Researcher: The target is a bacterial DNA-binding transcriptional regulator of the HxlR family.

Target sequence: MTSSVTTYQCSVAATVDVAGGKWKPLIVHYLMDGTKRFGELQRLIGTVTQRSLTLQLRELESHGIVTREVFAEVPPRVEYTLTPFGKTLAPVLEAMKKWGDAYIERLEQPGCR

Starting nanobody, numbered sequentially along the chain: EVQLVESGGRLVRTGGSLRLSCAASGFTVSDYSMGWFRQAPGKEREVVAAIWDGGTTTWHADSVKGRFTISRDNAKNTVYLQMNSLKPEDTAVYYCAANDGEAWEESNIGYWGQGTQVTVSS

The two are predicted to dock like this:
Amino acid sequence: MTSSVTTYQCSVAATVDVAGGKWKPLIVHYLMDGTKRFGELQRLIGTVTQRSLTLQLRELESHGIVTREVFAEVPPRVEYTLTPFGKTLAPVLEAMKKWGDAYIERLEQPGCR
Amino acid sequence: EVQLVESGGRLVRTGGSLRLSCAASGFTVSDYSMGWFRQAPGKEREVVAAIWDGGTTTWHADSVKGRFTISRDNAKNTVYLQMNSLKPEDTAVYYCAANDGEAWEESNIGYWGQGTQVTVSS
Repeated sequence: MTSSVTTYQCSVAATVDVAGGKWKPLIVHYLMDGTKRFGELQRLIGTVTQRSLTLQLRELESHGIVTREVFAEVPPRVEYTLTPFGKTLAPVLEAMKKWGDAYIERLEQPGCR
Repeated sequence: EVQLVESGGRLVRTGGSLRLSCAASGFTVSDYSMGWFRQAPGKEREVVAAIWDGGTTTWHADSVKGRFTISRDNAKNTVYLQMNSLKPEDTAVYYCAANDGEAWEESNIGYWGQGTQVTVSS
């Protein structure tokens, strides 16, 4: 593994690389309370396409944030669970939510639109 | 444009073997989970084999386990279903499917081939 070492200029950049973007924080958020099936995650997030959700989940798995399990039934079932390491993102998500709540309030002020 | 074209279906005798092919265009088969469904006369379409994106992990329905094998040739952008020890109940139209998600109910499949008929005589 000679070319796979990622060098980060800032620790924030590492967090963004692993868990940032439009969908990954939401995926991790919804997995905090337990294992979810693919269809459950898609319904919870709402606007994500199947293709996008699949790609995001593969990246989260590759970074050790989620585990994926395939169950041999008919039709086959796939479940996702946060790893112990993935659960350590909880304070990061709480900070994002707190900031977002304040931002949303700004948008609703009279005459702000 | 995404297209899946199945081939190889024909009449075979009980106990025989057959290999189905699914040639894909418009996307790379290794980037999608690929599968084979079948539809027997008067029955709903059912998934019988799947191979997941990015690797070699496979699944086979109990009714075909040990007899059917799904595989993928990335160089030819083609998915195969090797069918051994064929039985009359395997008679069906077989469809190649590309799944852009994880759910394998028929309604969740994004892309279908036209189907190829397999008939197993007594």

Modeller: The structures and binding outcomes here are all predictions, with no measurements behind them.

Researcher: Does Asp31Gly, in the binder's CDR1, favour binding or disfavour it?

Modeller: Neither, the prediction suggests. Asp31 hydrogen-bonds to target Arg51 through its backbone, and glycine keeps that bond, which may be why the side chain is dispensable. Binder Asp53 also gains packing against target Arg58, but the starting design remains the incumbent.

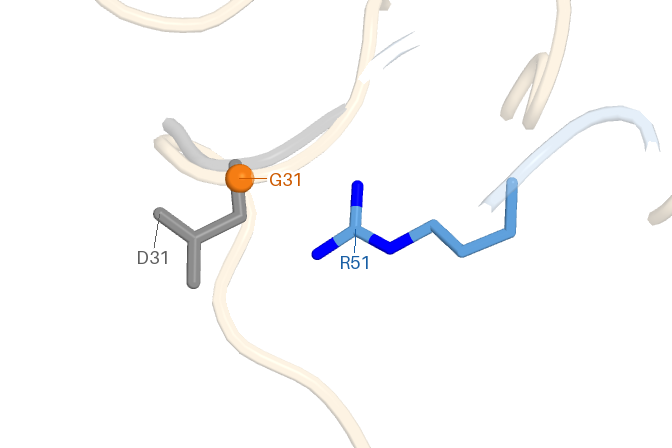
Asp31Gly beside target Arg51, with the old side chain in gray, the new residue in orange and the target in blue. Each close-up shows one of several predicted models, with close polar atoms joined by dashes; the discussion ignores those that don't recur across predictions.

Researcher: Is binding enhanced by Trp52Tyr, in CDR2?

Modeller: No, predicted binding is greatly diminished. Trp52 lies against target Arg68, Val70, Pro76 and Val78, and with tyrosine the binder has no reliable placement. The smaller ring probably cannot cover that largely nonpolar patch.

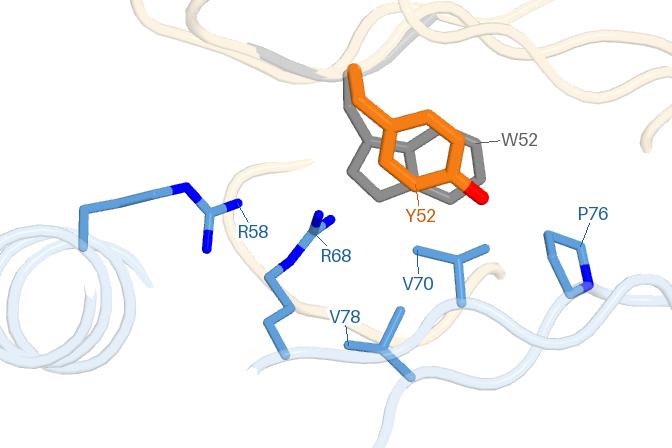
Trp52Tyr laid onto the incumbent's pose, with target Arg58, Arg68, Val70, Pro76 and Val78.

Researcher: Does the CDR3 variant Glu102Val bind more tightly than the incumbent?

Modeller: No, far less tightly, as modelled. Glu102 forms salt bridges with target Arg58 and Arg68, hydrogen-bonds to Tyr80 and rests against Phe38 and Val78. Valine is short and can make none of those polar links, which likely explains why no convincing complex emerges.

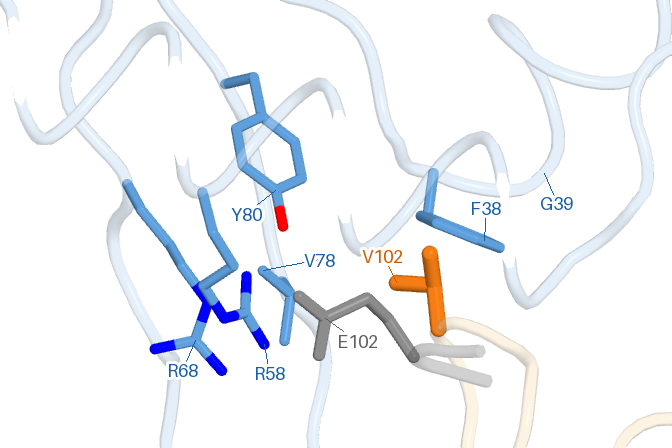
Glu102Val laid onto the incumbent's pose, with target Phe38, Arg58, Arg68, Val78 and Tyr80.

Researcher: Give me a call on Gly110Asn, in CDR3: keep, cut, or indifferent?

Modeller: Keep; predicted binding improves, and this becomes the incumbent. Glycine has no lasting contact, while asparagine just brushes target Gln50. Binder Asn108 gains a hydrogen bond to that glutamine, and binder Trp59 gains one to the backbone of target Ala72, so the benefit may be indirect. In exchange, target Arg51 loses its bond to binder Asp31 and its packing with binder Tyr32, and Trp59 stops packing against target Glu73.

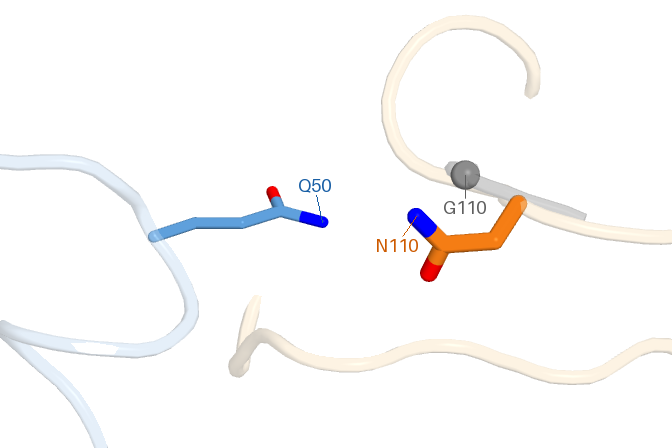
Gly110Asn with target Gln50.

Researcher: Does Glu105Tyr, also in CDR3, favour binding or disfavour it?

Modeller: Neither, it seems from the prediction. Glutamate only grazes target Pro75, whereas the tyrosine ring settles against it. The fuller contact brings no clear advantage, so Glu105 stays.

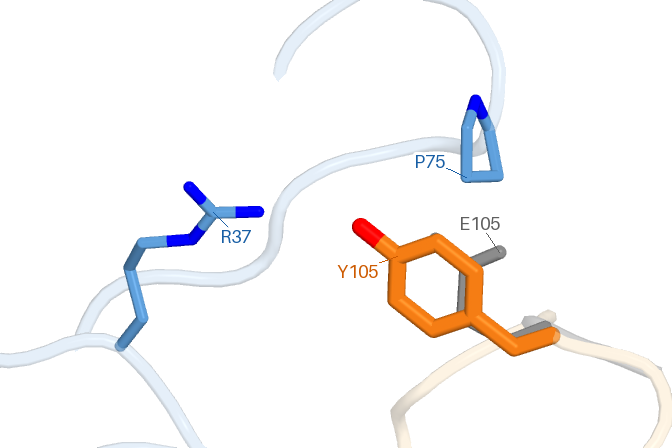
Glu105Tyr with target Arg37 and Pro75.

Researcher: Is binding enhanced by the CDR3 swap Gly101Leu?

Modeller: No, it is predicted to fall sharply. Gly101 lightly touches target Phe38, Gln50 and Thr54, and the leucine variant cannot be placed with confidence. The loop may run too close to the target to fit a bulky side chain.

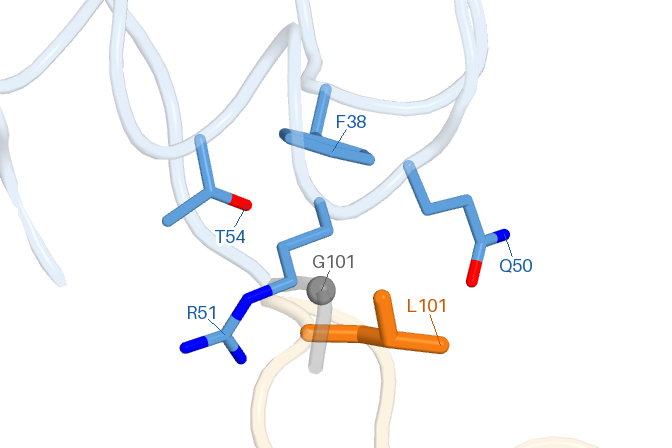
Gly101Leu with target Phe38, Gln50, Arg51 and Thr54.

Researcher: Does Glu105Gly bind more tightly than the incumbent?

Modeller: No, less tightly, by prediction. The light touch on target Pro75 disappears, as does the hydrogen bond from binder Trp59 to the backbone of target Ala72. Glycine may also loosen the loop.

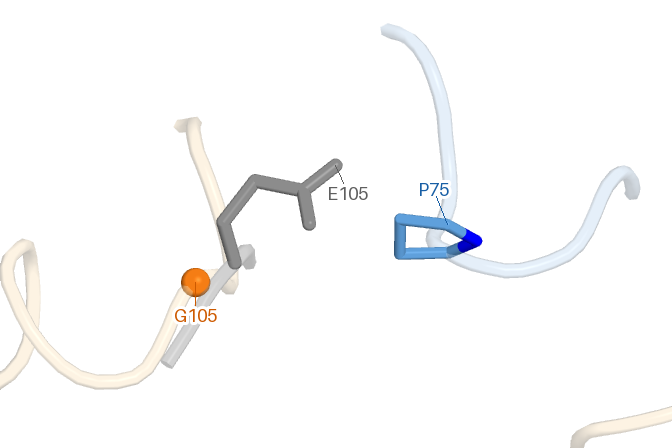
Glu105Gly with target Pro75.

Researcher: And Glu105Leu: keep, cut, or indifferent?

Modeller: Cut; computed binding worsens. Leucine, though hydrophobic, holds no steady contact with target Pro75. Glutamate and tyrosine both reach that proline and both fare better than glycine and leucine, so some contact there seems useful.

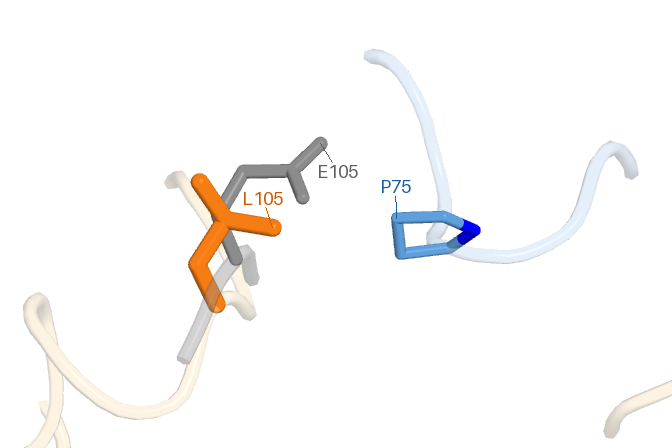
Glu105Leu with target Pro75.

Researcher: Does Gly101Pro favour binding or disfavour it?

Modeller: It strongly disfavours it in the prediction. Glycine's close approach to target Phe38, Gln50 and Thr54 gives way to an uncertain placement. Proline adds bulk and restricts the backbone, so, as with leucine, either crowding or a changed loop shape could be responsible.

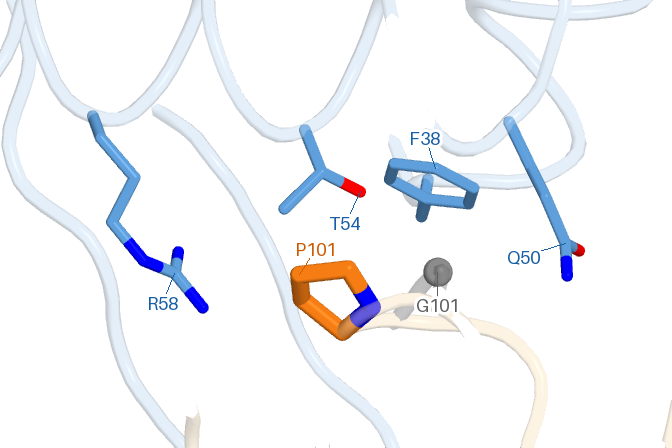
Gly101Pro laid onto the incumbent's pose, with target Phe38, Gln50, Thr54 and Arg58.

Researcher: Is binding enhanced by Trp104Leu, in CDR3?

Modeller: No, modelled binding is much diminished. Trp104 sits against target Pro76, and the leucine variant finds no dependable binding arrangement. Aromatic faces pair well with proline rings, and a smaller aliphatic side chain is apparently a poor substitute.

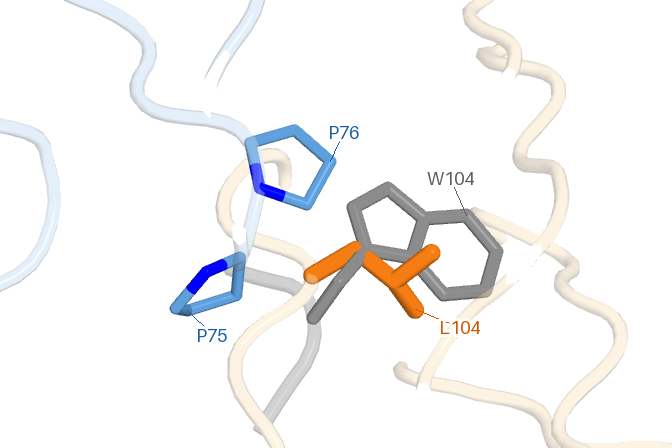
Trp104Leu with target Pro75 and Pro76.

Researcher: Does Asp100Glu, in the same loop, bind more tightly than the incumbent?

Modeller: No, about as tightly, as computed. Aspartate hydrogen-bonds to target Gln50 and lies against it and Arg51. Glutamate keeps the Arg51 contact and makes a backbone hydrogen bond to target Thr54. Binder Asp31 and Tyr32 re-engage Arg51, and binder Glu105 closes on target Pro75. However, binder Asn108 loses its bonds to Gln50, and binder Trp59 its bond to target Ala72. The changes seem to cancel, and Asp100 stays.

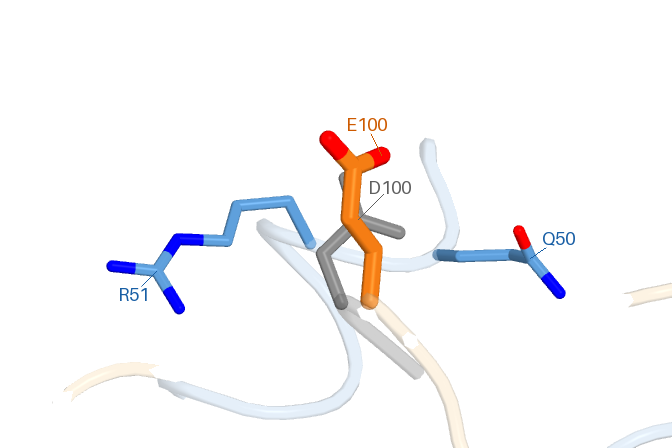
Asp100Glu with target Gln50 and Arg51.

Researcher: Give me a call on Glu102Gln: keep, cut, or indifferent?

Modeller: Cut; predicted binding worsens severely, and no trustworthy pose remains. Glutamine has nearly the shape of glutamate but cannot form its salt bridges with target Arg58 and Arg68. Together with the valine trial, this points to a need for the negative charge.

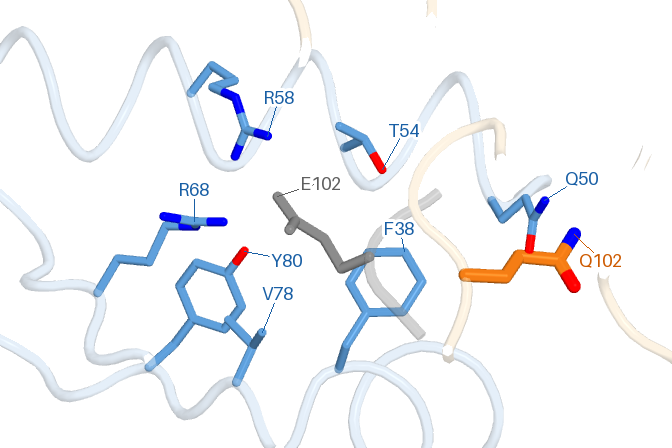
Glu102Gln laid onto the incumbent's pose, with target Phe38, Arg58, Arg68 and Tyr80 among the residues drawn.

Researcher: Does Asn110Asp favour binding or disfavour it?

Modeller: It is predicted to disfavour it heavily. Asn110 only skims target Gln50, yet with aspartate the binder's placement becomes unreliable. So faint a contact does not explain so large a loss, though the new charge may be poorly tolerated there.

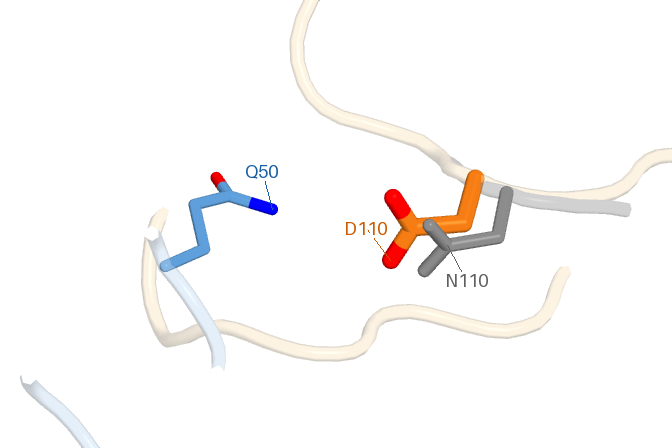
Asn110Asp with target Gln50.

Researcher: Is binding enhanced by Asp53Tyr, in CDR2?

Modeller: Yes, enhanced in the prediction, and Tyr53 joins Asn110 in the incumbent. Aspartate forms a salt bridge with target Arg58. Tyrosine gives that up, lies against target Leu55 and Arg58, and makes a backbone hydrogen bond to the arginine. Since binder Glu102 already offers Arg58 a countercharge, a ring covering nonpolar surface may be worth more than another acid.

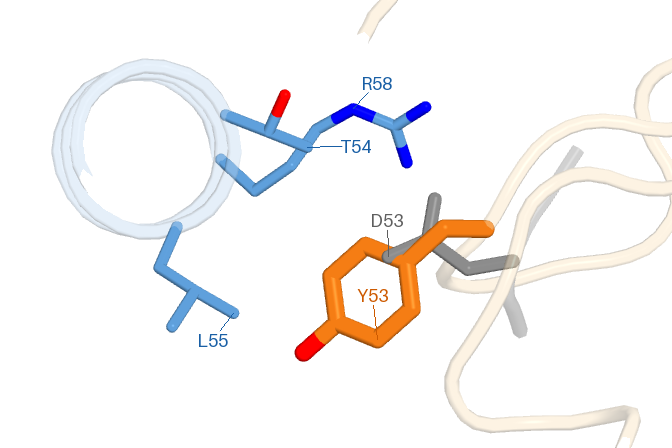
Asp53Tyr with target Thr54, Leu55 and Arg58.

Researcher: Does Asn110Ser bind more tightly than this new incumbent?

Modeller: No, it is expected to bind less tightly. Both side chains make only glancing contact with target Gln50, so the contacts leave the difference unexplained. Asparagine outperforms glycine, aspartate and serine here, perhaps because its neutral amide supports the loop's shape.

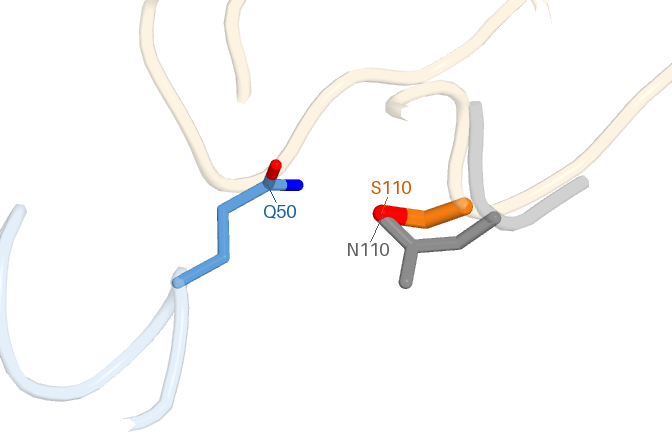
Asn110Ser with target Gln50.

Researcher: Your call on Gly101Lys: keep, cut, or indifferent?

Modeller: Cut; modelled binding is far worse. Glycine fits beside target Phe38, Gln50 and Thr54, while lysine leaves the complex ill-defined. Hydrophobic, rigid and charged replacements all fare badly, which suggests that the position needs glycine's small size or backbone freedom.

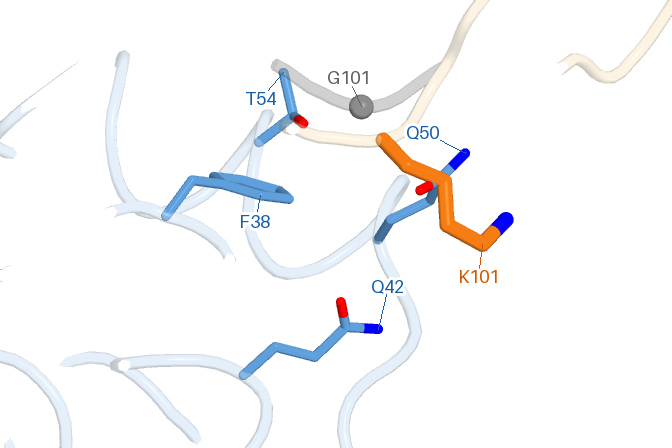
Gly101Lys laid onto the incumbent's pose, with target Phe38, Gln42, Gln50 and Thr54.

Researcher: Does Tyr32Leu, in CDR1, favour binding or disfavour it?

Modeller: It disfavours it by a wide predicted margin. Either residue merely brushes target Arg51, but contacts shift elsewhere. Binder Tyr53 loses its packing with target Leu55 and its backbone bond to Arg58, and binder Trp59 comes away from target Val70, although binder Glu105 gains packing with target Pro75. The Tyr32 ring may help hold the neighbouring loops in place.

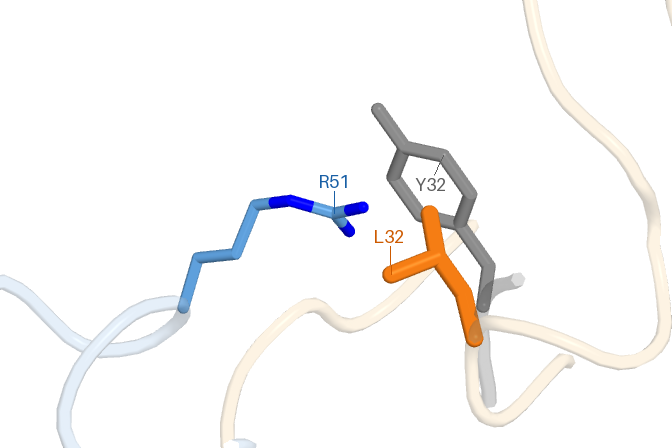
Tyr32Leu with target Arg51.

Researcher: Is binding enhanced by Ala103Glu, in CDR3?

Modeller: Yes, predicted binding is enhanced, and the swap is kept. Alanine scarcely reaches target Phe38. Glutamate lies against that ring and forms a salt bridge with target Arg37, so both its length and its charge plausibly help.

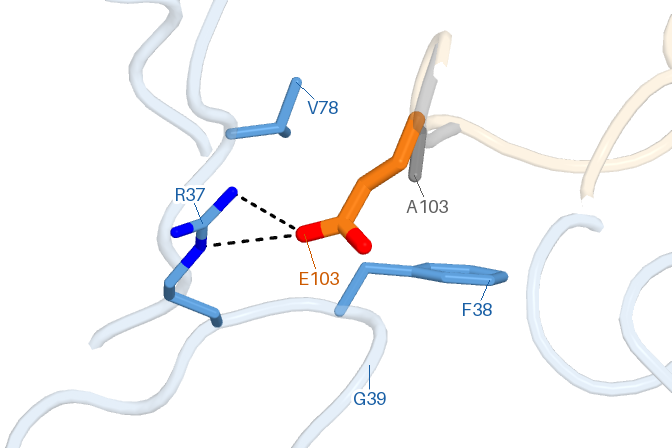
Ala103Glu with target Arg37, Phe38, Gly39 and Val78.

Researcher: Which design ranks highest overall?

Modeller: Asp53Tyr+Ala103Glu+Gly110Asn, which is predicted to bind far better than the start. Confidence in its modelled interface is moderate.

Its sequence: EVQLVESGGRLVRTGGSLRLSCAASGFTVSDYSMGWFRQAPGKEREVVAAIWYGGTTTWHADSVKGRFTISRDNAKNTVYLQMNSLKPEDTAVYYCAANDGEEWEESNINYWGQGTQVTVSS

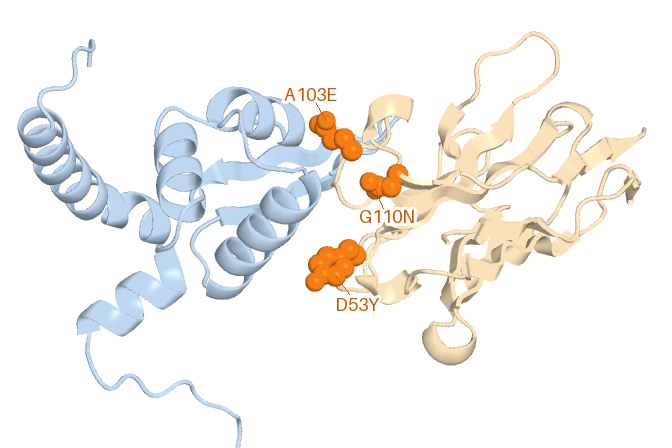
The whole final complex, with the target in pale blue, the binder in pale orange and the side chains that differ from the start as orange spheres.

Researcher: What does this target want from a binder?

Modeller: The predictions favour acids in CDR3 that reach the target's arginines: binder Glu102 for Arg58 and Arg68, and binder Glu103 for Arg37. They also favour broad aromatic side chains. Binder Trp52 covers the patch around target Val70, Pro76 and Val78, binder Trp104 meets Pro76, and binder Tyr53 lies over target Leu55 and Arg58. Binder Trp59 and Val47 contact the target loop spanning Ala72 to Pro76, and binder Asn99 and Asn108 hydrogen-bond to target Gln50, though no trial varies them.

Some lightly contacting binder positions matter too, with glycine preferred at 101, tyrosine at 32 and asparagine at 110. There is latitude for glycine at 31, either acid at 100, and glutamate or tyrosine at 105. The predictions argue against neutralising Glu102, shrinking the aromatics at 32, 52 or 104, adding bulk at 101, or placing glycine or leucine at 105. Negative charge needs careful placement, since aspartate trails tyrosine at 53 and falls far behind asparagine at 110.